Our target is HPr from Eubacterium, a small phosphocarrier protein of bacterial sugar uptake. The site is a largely helical surface, with a hydrophobic patch bordered by polar and charged side chains.

The target sequence: MKSFKHNIKDELGLHARPASVLATEAKKYSSKITVTANDKTVDGASMIGLMTMALKHGQEITINIEGDDEDNAYAGLQALCQESV

The starting design, a 93-residue minibinder: SAFERRRRAVLEYVERVKAAVRQMIEYVREMPVLPGLRRRRERLVRQLQGMLRRVDRLVREVGDPDELLRLVEAEAKAMNAAGDAFLEAVANQ

The predicted pose of the binder on its target:
């Protein structure tokens, strides 16, 4: 299992565009990917789930990754979050 | 009451789901696609709009908050799957 923390950079928070980008990346991997914030955890591959968290700019999220390709997922999701979330 | 507090919490969640779906509709409508995906984009928009109507009916018809939550979550899961299929098609165009 691997995890990292990320602060939402998008000025509108985790809205449709960054949620779509994150969910699409998460689906590339066989690993189970979840996002935790405010004591709630949602499926990282669920665009609607991510958006229901109503996360704002600057809020910290934790990305949790567990599976056979978790090292690849960790690297890819971390880069994606830094560039696009 | 505990029932009334639980139902209120579920309805607040339902409103967040509906807001997310409305944003998804706008995002999908504005997404540039090749001509071959225009009908699929329209179909997805109609599916998402239909989900909003079904959720409104569930709120009116289902009094039990735990049953309402389960039914709305099933709708959200179905719409995520429809969205995933479309986004995959867009990625492959």
């Amino acid at each position: 299992m691997k995890s990292f923390k990320h602060n939402i950079k998008d000025e509108l928070g985790l809205h449709a565009r960054p949620a779509s980008v994150l969910a699409t990346e998460a689906k590339k991997y066989s690993s189970k990917i979840t996002v935790t914030a405010n004591d709630k955890t949602v499926d990282g591959a669920s665009m609607i789930g991510l958006m229901t968290m109503a996360l704002k700019h600057g809020q910290e999220i934790t990305i949790n990754i567990e599976g056979d390709d978790e090292d690849n997922a960790y690297a890819g999701l971390q880069a994606l979050c830094q560039e696009s979330v | 009451s505990a029932f009334e507090r639980r139902r209120r919490a579920v309805l607040e969640y339902v409103e967040r789901v509906k807001a997310a779906v409305r944003q998804m509709i706008e995002y999908v409508r504005e997404m540039p696609v090749l001509p071959g995906l225009r009908r699929r984009r329209e179909r997805l928009v109609r599916q998402l709009q239909g989900m909003l109507r079904r959720v409104d009916r569930l709120v009116r018809e289902v009094g039990d908050p735990d049953e309402l939550l389960r039914l709305v979550e099933a709708e959200a899961k179905a719409m995520n799957a429809a969205g995933d299929a479309f986004l995959e098609a867009v990625a492959n165009q």

The target's patch is formed by Met47, Ile48 and Met51, with Ser46 and Thr52 at its edges. A neighboring helix offers Ala16, Arg17, Ser20, Thr24 and Lys27, and a strand adds Lys40. The binder meets this surface with its first and third helices.

All the structures and binding effects here come from computation, and it would take experiments to confirm them. Each trial changes the best design so far, which we call the reference.

We begin on the binder's first helix, with glutamine in place of Arg16, and computed binding stays about level. The arginine rests against the target's Thr52 and hydrogen bonds to its backbone, but also brings a positive charge near the target's Lys40. Glutamine keeps the packing while giving up both the bond and the charge, so the loss and the relief may cancel. We keep the arginine.

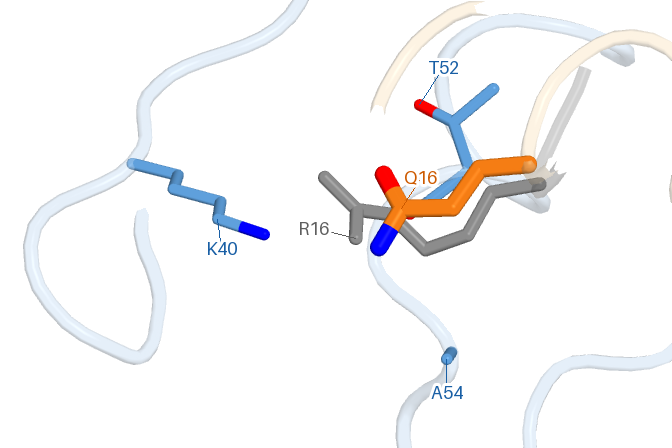
Glutamine in place of Arg16 near the target's Lys40, Thr52 and Ala54, with the old side chain gray, the new one orange and target residues blue. Each close-up shows one of several predicted models, with close polar atoms joined by dashes; only those that persist from model to model count as bonds in the text.

The next trial puts lysine in place of Arg16 and arginine in place of Gln23, both on the first helix. This design comes out behind in the prediction. Lysine loses the backbone hydrogen bond yet stays close to the target's Lys40. The new arginine only grazes Met51, where glutamine packed, and the binder's Tyr13 slips off Thr52. Either change could be responsible.

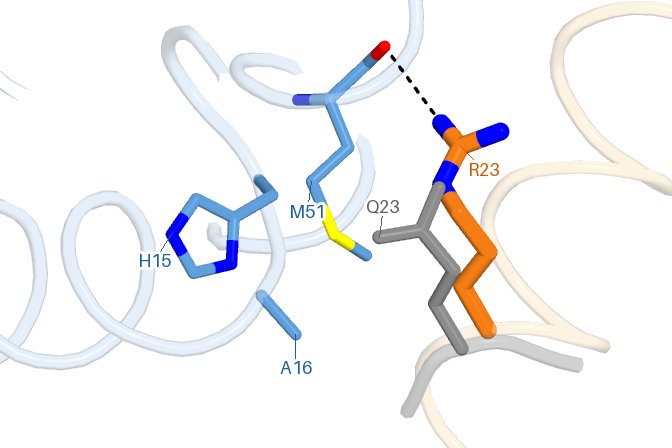
Arginine in place of Gln23, with the target's His15, Ala16 and Met51.

With lysine in place of Arg16 and glutamate in place of Ala20, the design is far less likely to bind, by the model. No reliable bound arrangement emerges. In the reference, Ala20 of the first helix sits against the target's Met51, and a larger, charged group is plausibly a poor match for that greasy surface, though the lysine may contribute.

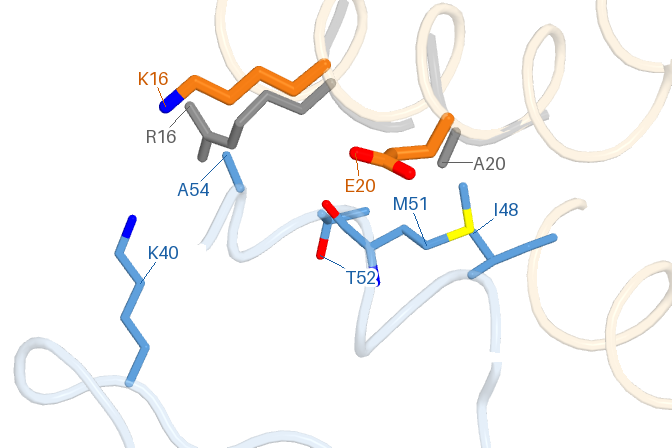
Glutamate in place of Ala20 and lysine in place of Arg16, laid onto the earlier pose beside the target's Lys40, Ile48, Met51 and Thr52.

Now take glycine in place of Arg16 and, on the third helix, glutamine in place of Asp84. Computed binding goes down. Glycine has no side chain to pack on Thr52, and neutral glutamine cannot keep aspartate's salt bridge to the target's Lys27. The binder's Asn80 also loses hydrogen bonds to Ser46 and the Ile48 backbone, and its Tyr27 leaves Ser20, suggesting that the pair loosens the wider interface.

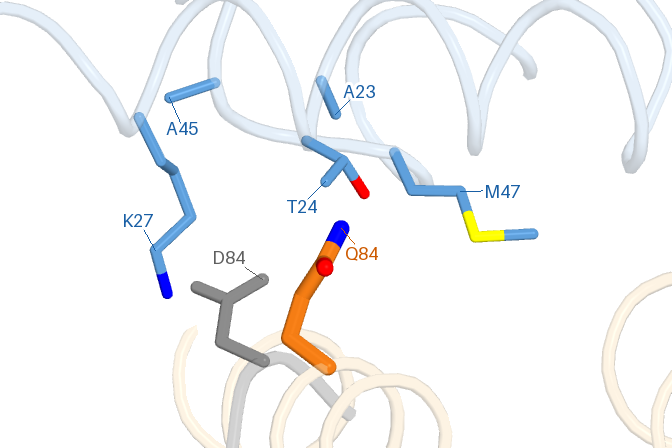
Glutamine in place of Asp84, with the target's Ala23, Thr24, Lys27, Ala45 and Met47.

Histidine in place of Asn80, on the third helix, comes out far behind in the prediction. The asparagine's small amide hydrogen bonds to the target's Ser46 and to the backbone of Met47 and Ile48. With histidine, the model cannot settle on a complex. A bulkier, rigid ring probably cannot reproduce that close polar fit.

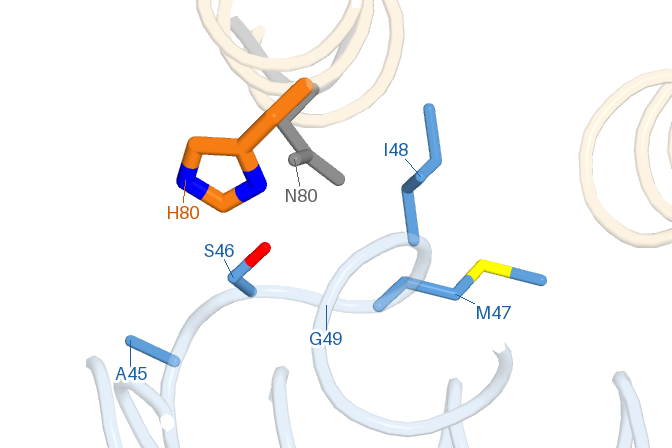
Histidine in place of Asn80, with the target's Ser46, Met47 and Ile48.

Next come leucine in place of Arg16 and glutamate in place of Ala20, and computed binding falls sharply. There is no dependable pose to inspect. Glutamate beside the target's Met51 has now fared badly with different partners at binder position 16, which casts suspicion on it without isolating it.

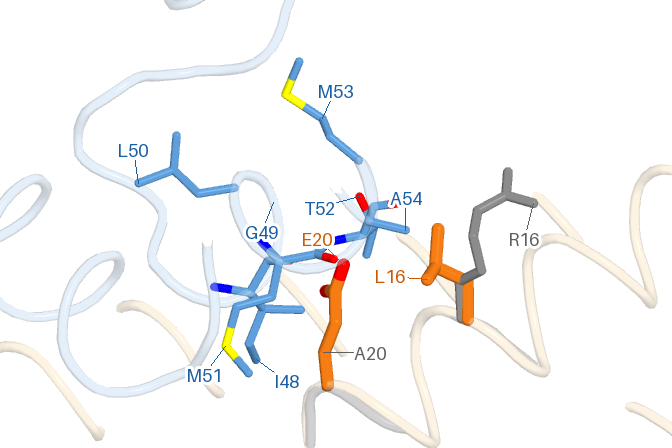
Glutamate in place of Ala20 and leucine in place of Arg16, laid onto the earlier pose near the target's Ile48, Met51 and Thr52.

We try tryptophan in place of Met24 on the first helix, with alanine in place of Leu87 on the third. The prediction is essentially unchanged. Tryptophan covers the target's Met47 and Ile48 as methionine did, and position 87 is marginal with either side chain. The binder's Val17 and Val21 gain packing on Ile48, and Val17 on Thr52 too, but Tyr27 comes off Met47 and Asn80 packs less on Ile48. It looks like an even trade, and the reference stands.

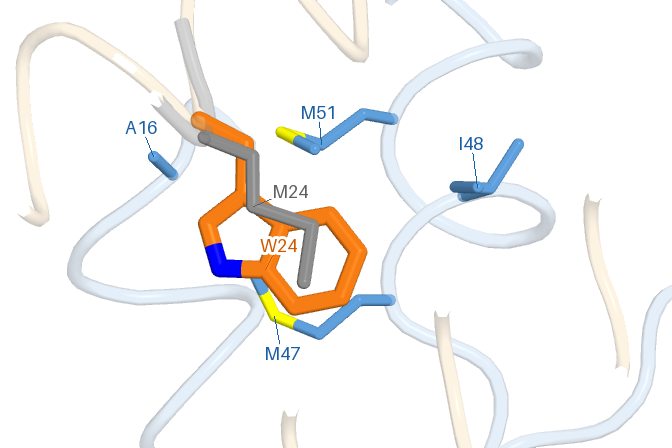
Tryptophan in place of Met24, with the target's Ala16, Met47, Ile48 and Met51.

Tryptophan in place of Gln23 makes the design much less likely to bind, by the model. The slender glutamine lies against the target's Met51, whereas the variant has no convincing placement. Tryptophan often pairs well with methionine, but this spot may not accommodate its broad ring.

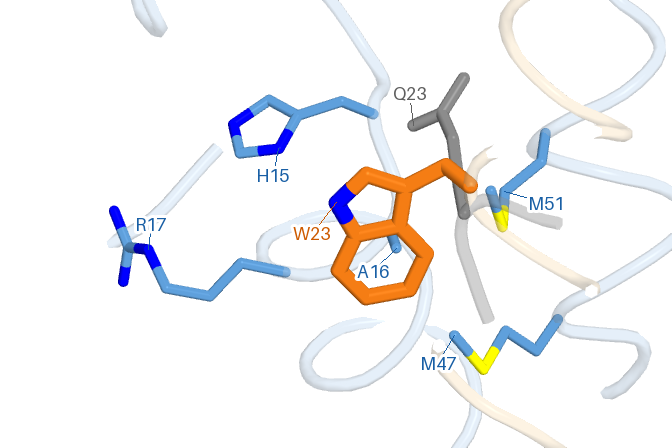
Tryptophan in place of Gln23, with the target's His15, Ala16, Arg17, Met47 and Met51.

With phenylalanine in place of Met24, computed binding goes down. The ring keeps the target's Met47 but loses Ile48. Although the binder's Leu87 picks up Met47, its Tyr27 pulls away from Ser20 and Met47, and its Tyr13 from Thr52. Since the larger tryptophan was tolerated, albeit alongside another change, covering both Met47 and Ile48 may matter more than size.

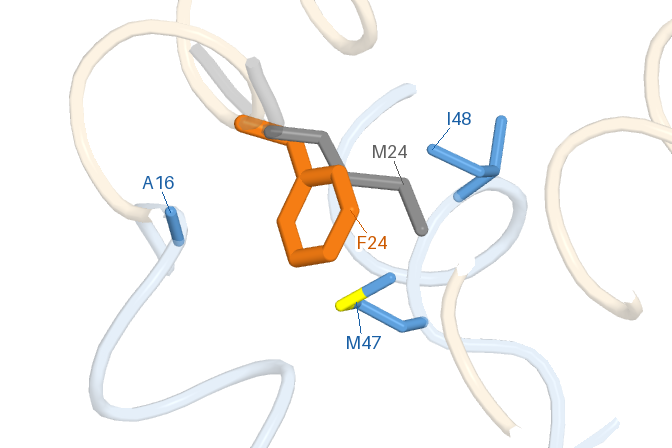
Phenylalanine in place of Met24, with the target's Ala16, Met47 and Ile48.

Leucine in place of Arg16, together with isoleucine in place of Ala20, leaves the design far behind in the prediction. The model finds no trustworthy complex. Isoleucine should suit the target's Met51 chemically, so crowding could be what it shares with glutamate at position 20. Still, each of those trials also removes Arg16.

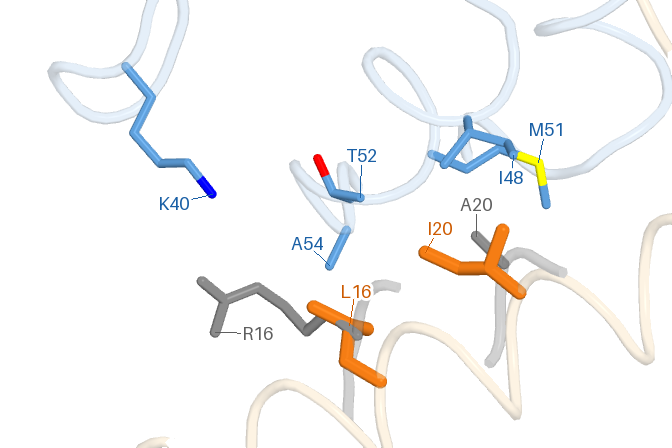
Isoleucine in place of Ala20 and leucine in place of Arg16, with the target's Lys40, Ile48, Met51, Thr52 and Ala54.

On the binder's second helix, we put threonine in place of Arg40, and computed binding goes up. Neither side chain makes a lasting contact with the target, so the contacts do not explain the gain. This design becomes the reference.

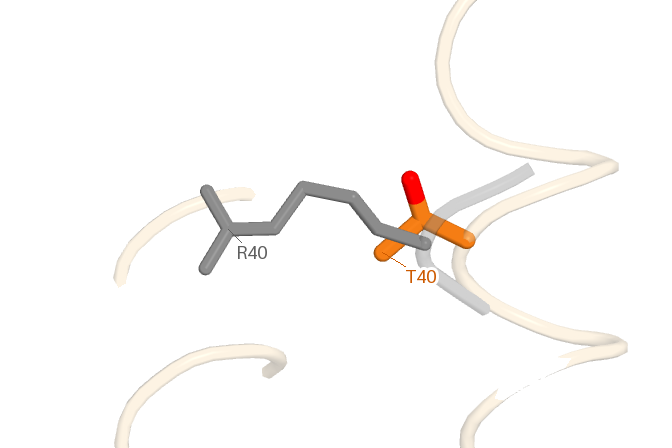
Threonine in place of the binder's Arg40, with no target residue near enough to draw.

Back on the first helix, methionine in place of Val17 is less likely to bind, by the model. Both side chains merely brush the target's Ile48 and Thr52. The binder's Val21 gains packing on Ile48, while Arg16 loses its packing on Thr52. The longer chain may shift the helix without adding useful contact of its own.

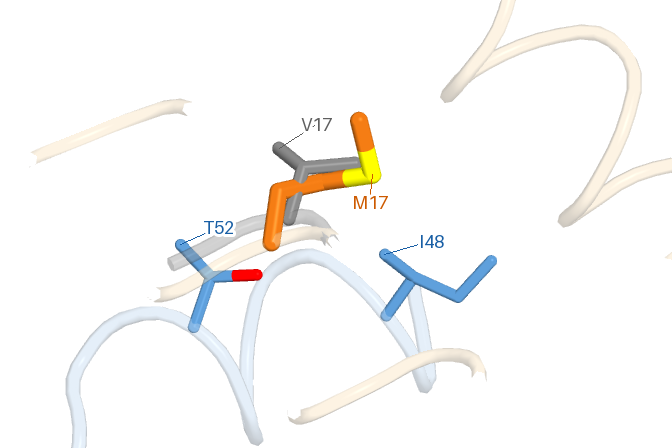
Methionine in place of Val17, with the target's Ile48 and Thr52.

This trial pairs phenylalanine in place of Arg16 with valine in place of Gln23, and computed binding drops steeply. No credible bound structure results. Phenylalanine cannot supply arginine's hydrogen bond to the target's Thr52, and short, branched valine may fit Met51 poorly, but we cannot separate their effects.

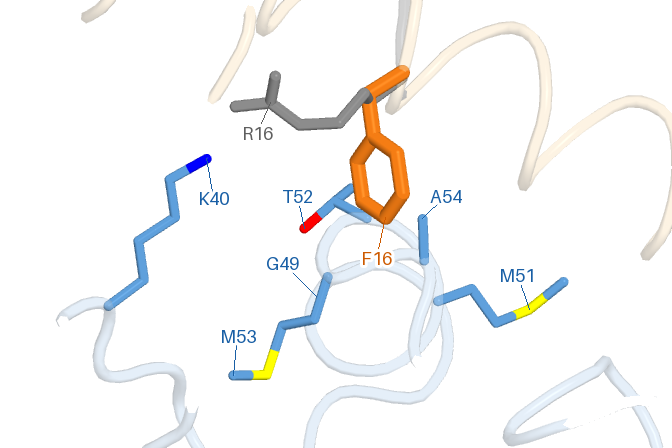
Phenylalanine in place of Arg16, laid onto the earlier pose near the target's Lys40, Met51 and Thr52.

Glutamine in place of Val17 comes out a long way behind in the prediction. Valine only skims the target's Ile48 and Thr52, yet with glutamine the placement becomes uncertain. Taken with methionine, this suggests that extra length is unwelcome here, and polarity beside Ile48 more so.

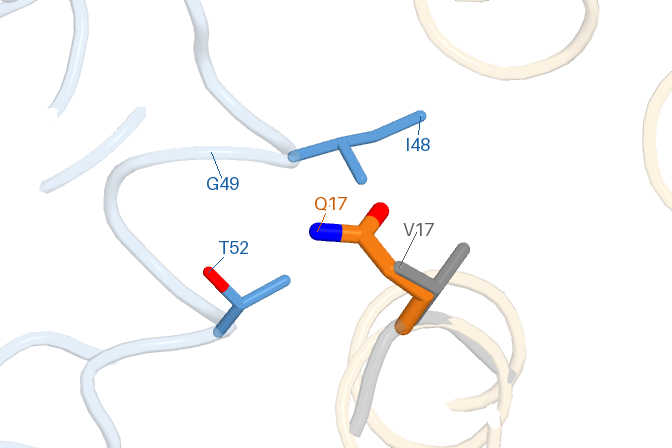
Glutamine in place of Val17, laid onto the earlier pose beside the target's Ile48, Gly49 and Thr52.

Now we put histidine in place of Tyr13 on the first helix and serine in place of Ala76 on the third. The design is more likely to bind, by the model. Histidine packs on the target's Thr52 as tyrosine did, and serine, like alanine, lightly touches Ile48. Such similar contacts leave the gain unexplained. Both changes join Thr40 in the reference.

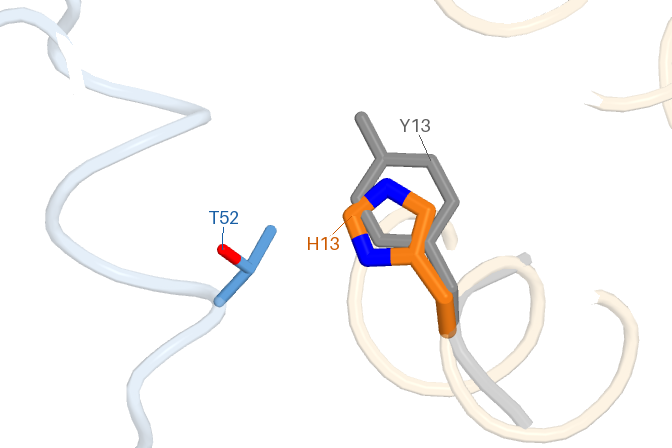
Histidine in place of Tyr13, with the target's Thr52.

With proline in place of Tyr27 and alanine in place of Asp84, computed binding plunges. The model offers no firm pose. The tyrosine, on the first helix, spans the target's Ala16, Arg17, Ser20 and Met47; proline lacks that reach and tends to disrupt helices. Alanine, meanwhile, cannot form the salt bridge to the target's Lys27. Either loss could be costly.

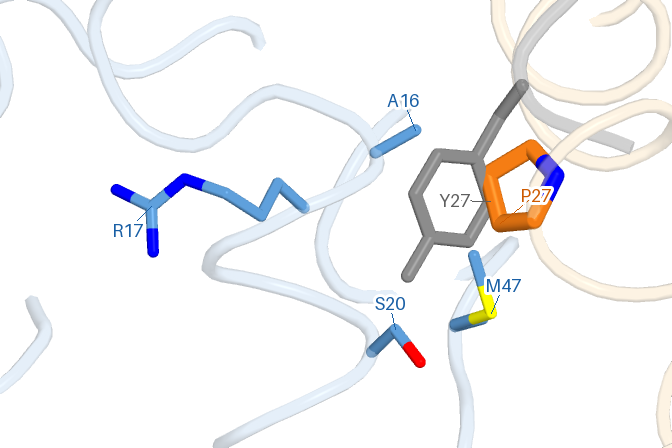
Proline in place of Tyr27, with the target's Ala16, Arg17, Ser20 and Met47.

On the third helix, lysine in place of Gly83 and arginine in place of Val90 bring the design out ahead in the prediction. Glycine made no stable contact, whereas lysine packs on the target's Met47, presumably through its hydrocarbon stem. The binder's Ala20 and Ser76 also settle against Ile48. Position 90 has no steady contact either way, but both new residues favor helices more than the old ones, so neither can take sole credit. We keep both.

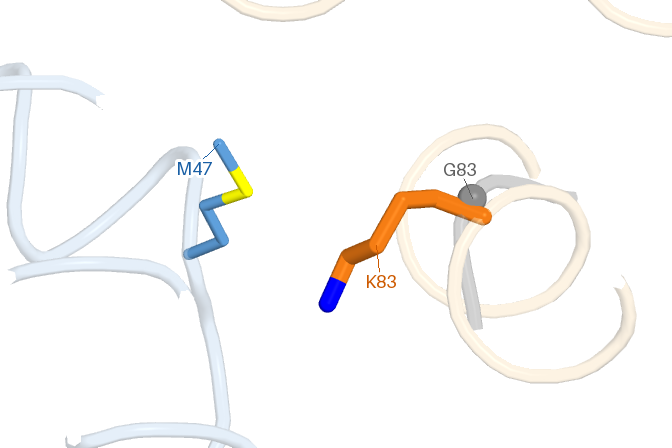
Lysine in place of Gly83, with the target's Met47.

That gives the best design overall, carrying His13, Thr40, Ser76, Lys83 and Arg90. It is far more likely to bind than the start, by the model, and its interface is predicted with confidence.

The final sequence: SAFERRRRAVLEHVERVKAAVRQMIEYVREMPVLPGLRRTRERLVRQLQGMLRRVDRLVREVGDPDELLRLVEAESKAMNAAKDAFLEARANQ

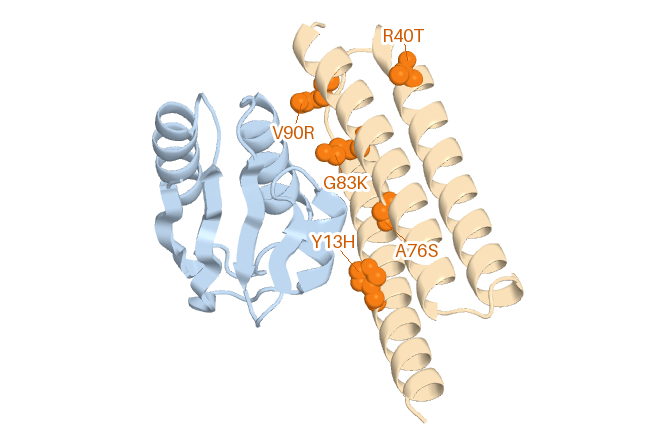
The whole final complex, with the target pale blue, the binder pale orange and side chains that differ from the start as orange spheres.

So what does this target want? The predictions favor close coverage of its Met47, Ile48 and Met51. On the binder's first helix, that means compact nonpolar residues at 17, 20 and 21, a slender glutamine at 23, and a hydrophobic side chain at 24 that reaches both Met47 and Ile48. The binder's Tyr27 extends the contact to the neighboring target helix. Around the target's Thr52, histidine or tyrosine serves at binder position 13, and arginine or glutamine at 16.

On the third helix, the predictions favor asparagine at 80 for Ser46 and the adjoining backbone, and aspartate at 84 for the target's Lys27, with a small residue at 76 against Ile48 and a long one at 83 against Met47.

They argue against histidine at 80, tryptophan at 23, phenylalanine at 24, and longer or polar side chains at 17. Enlarging Ala20, putting proline at 27 and removing the charge at 84 also look risky, though each is seen only alongside another change. And as the binder's Thr40 shows, predicted binding can improve through a position with no steady contact at all.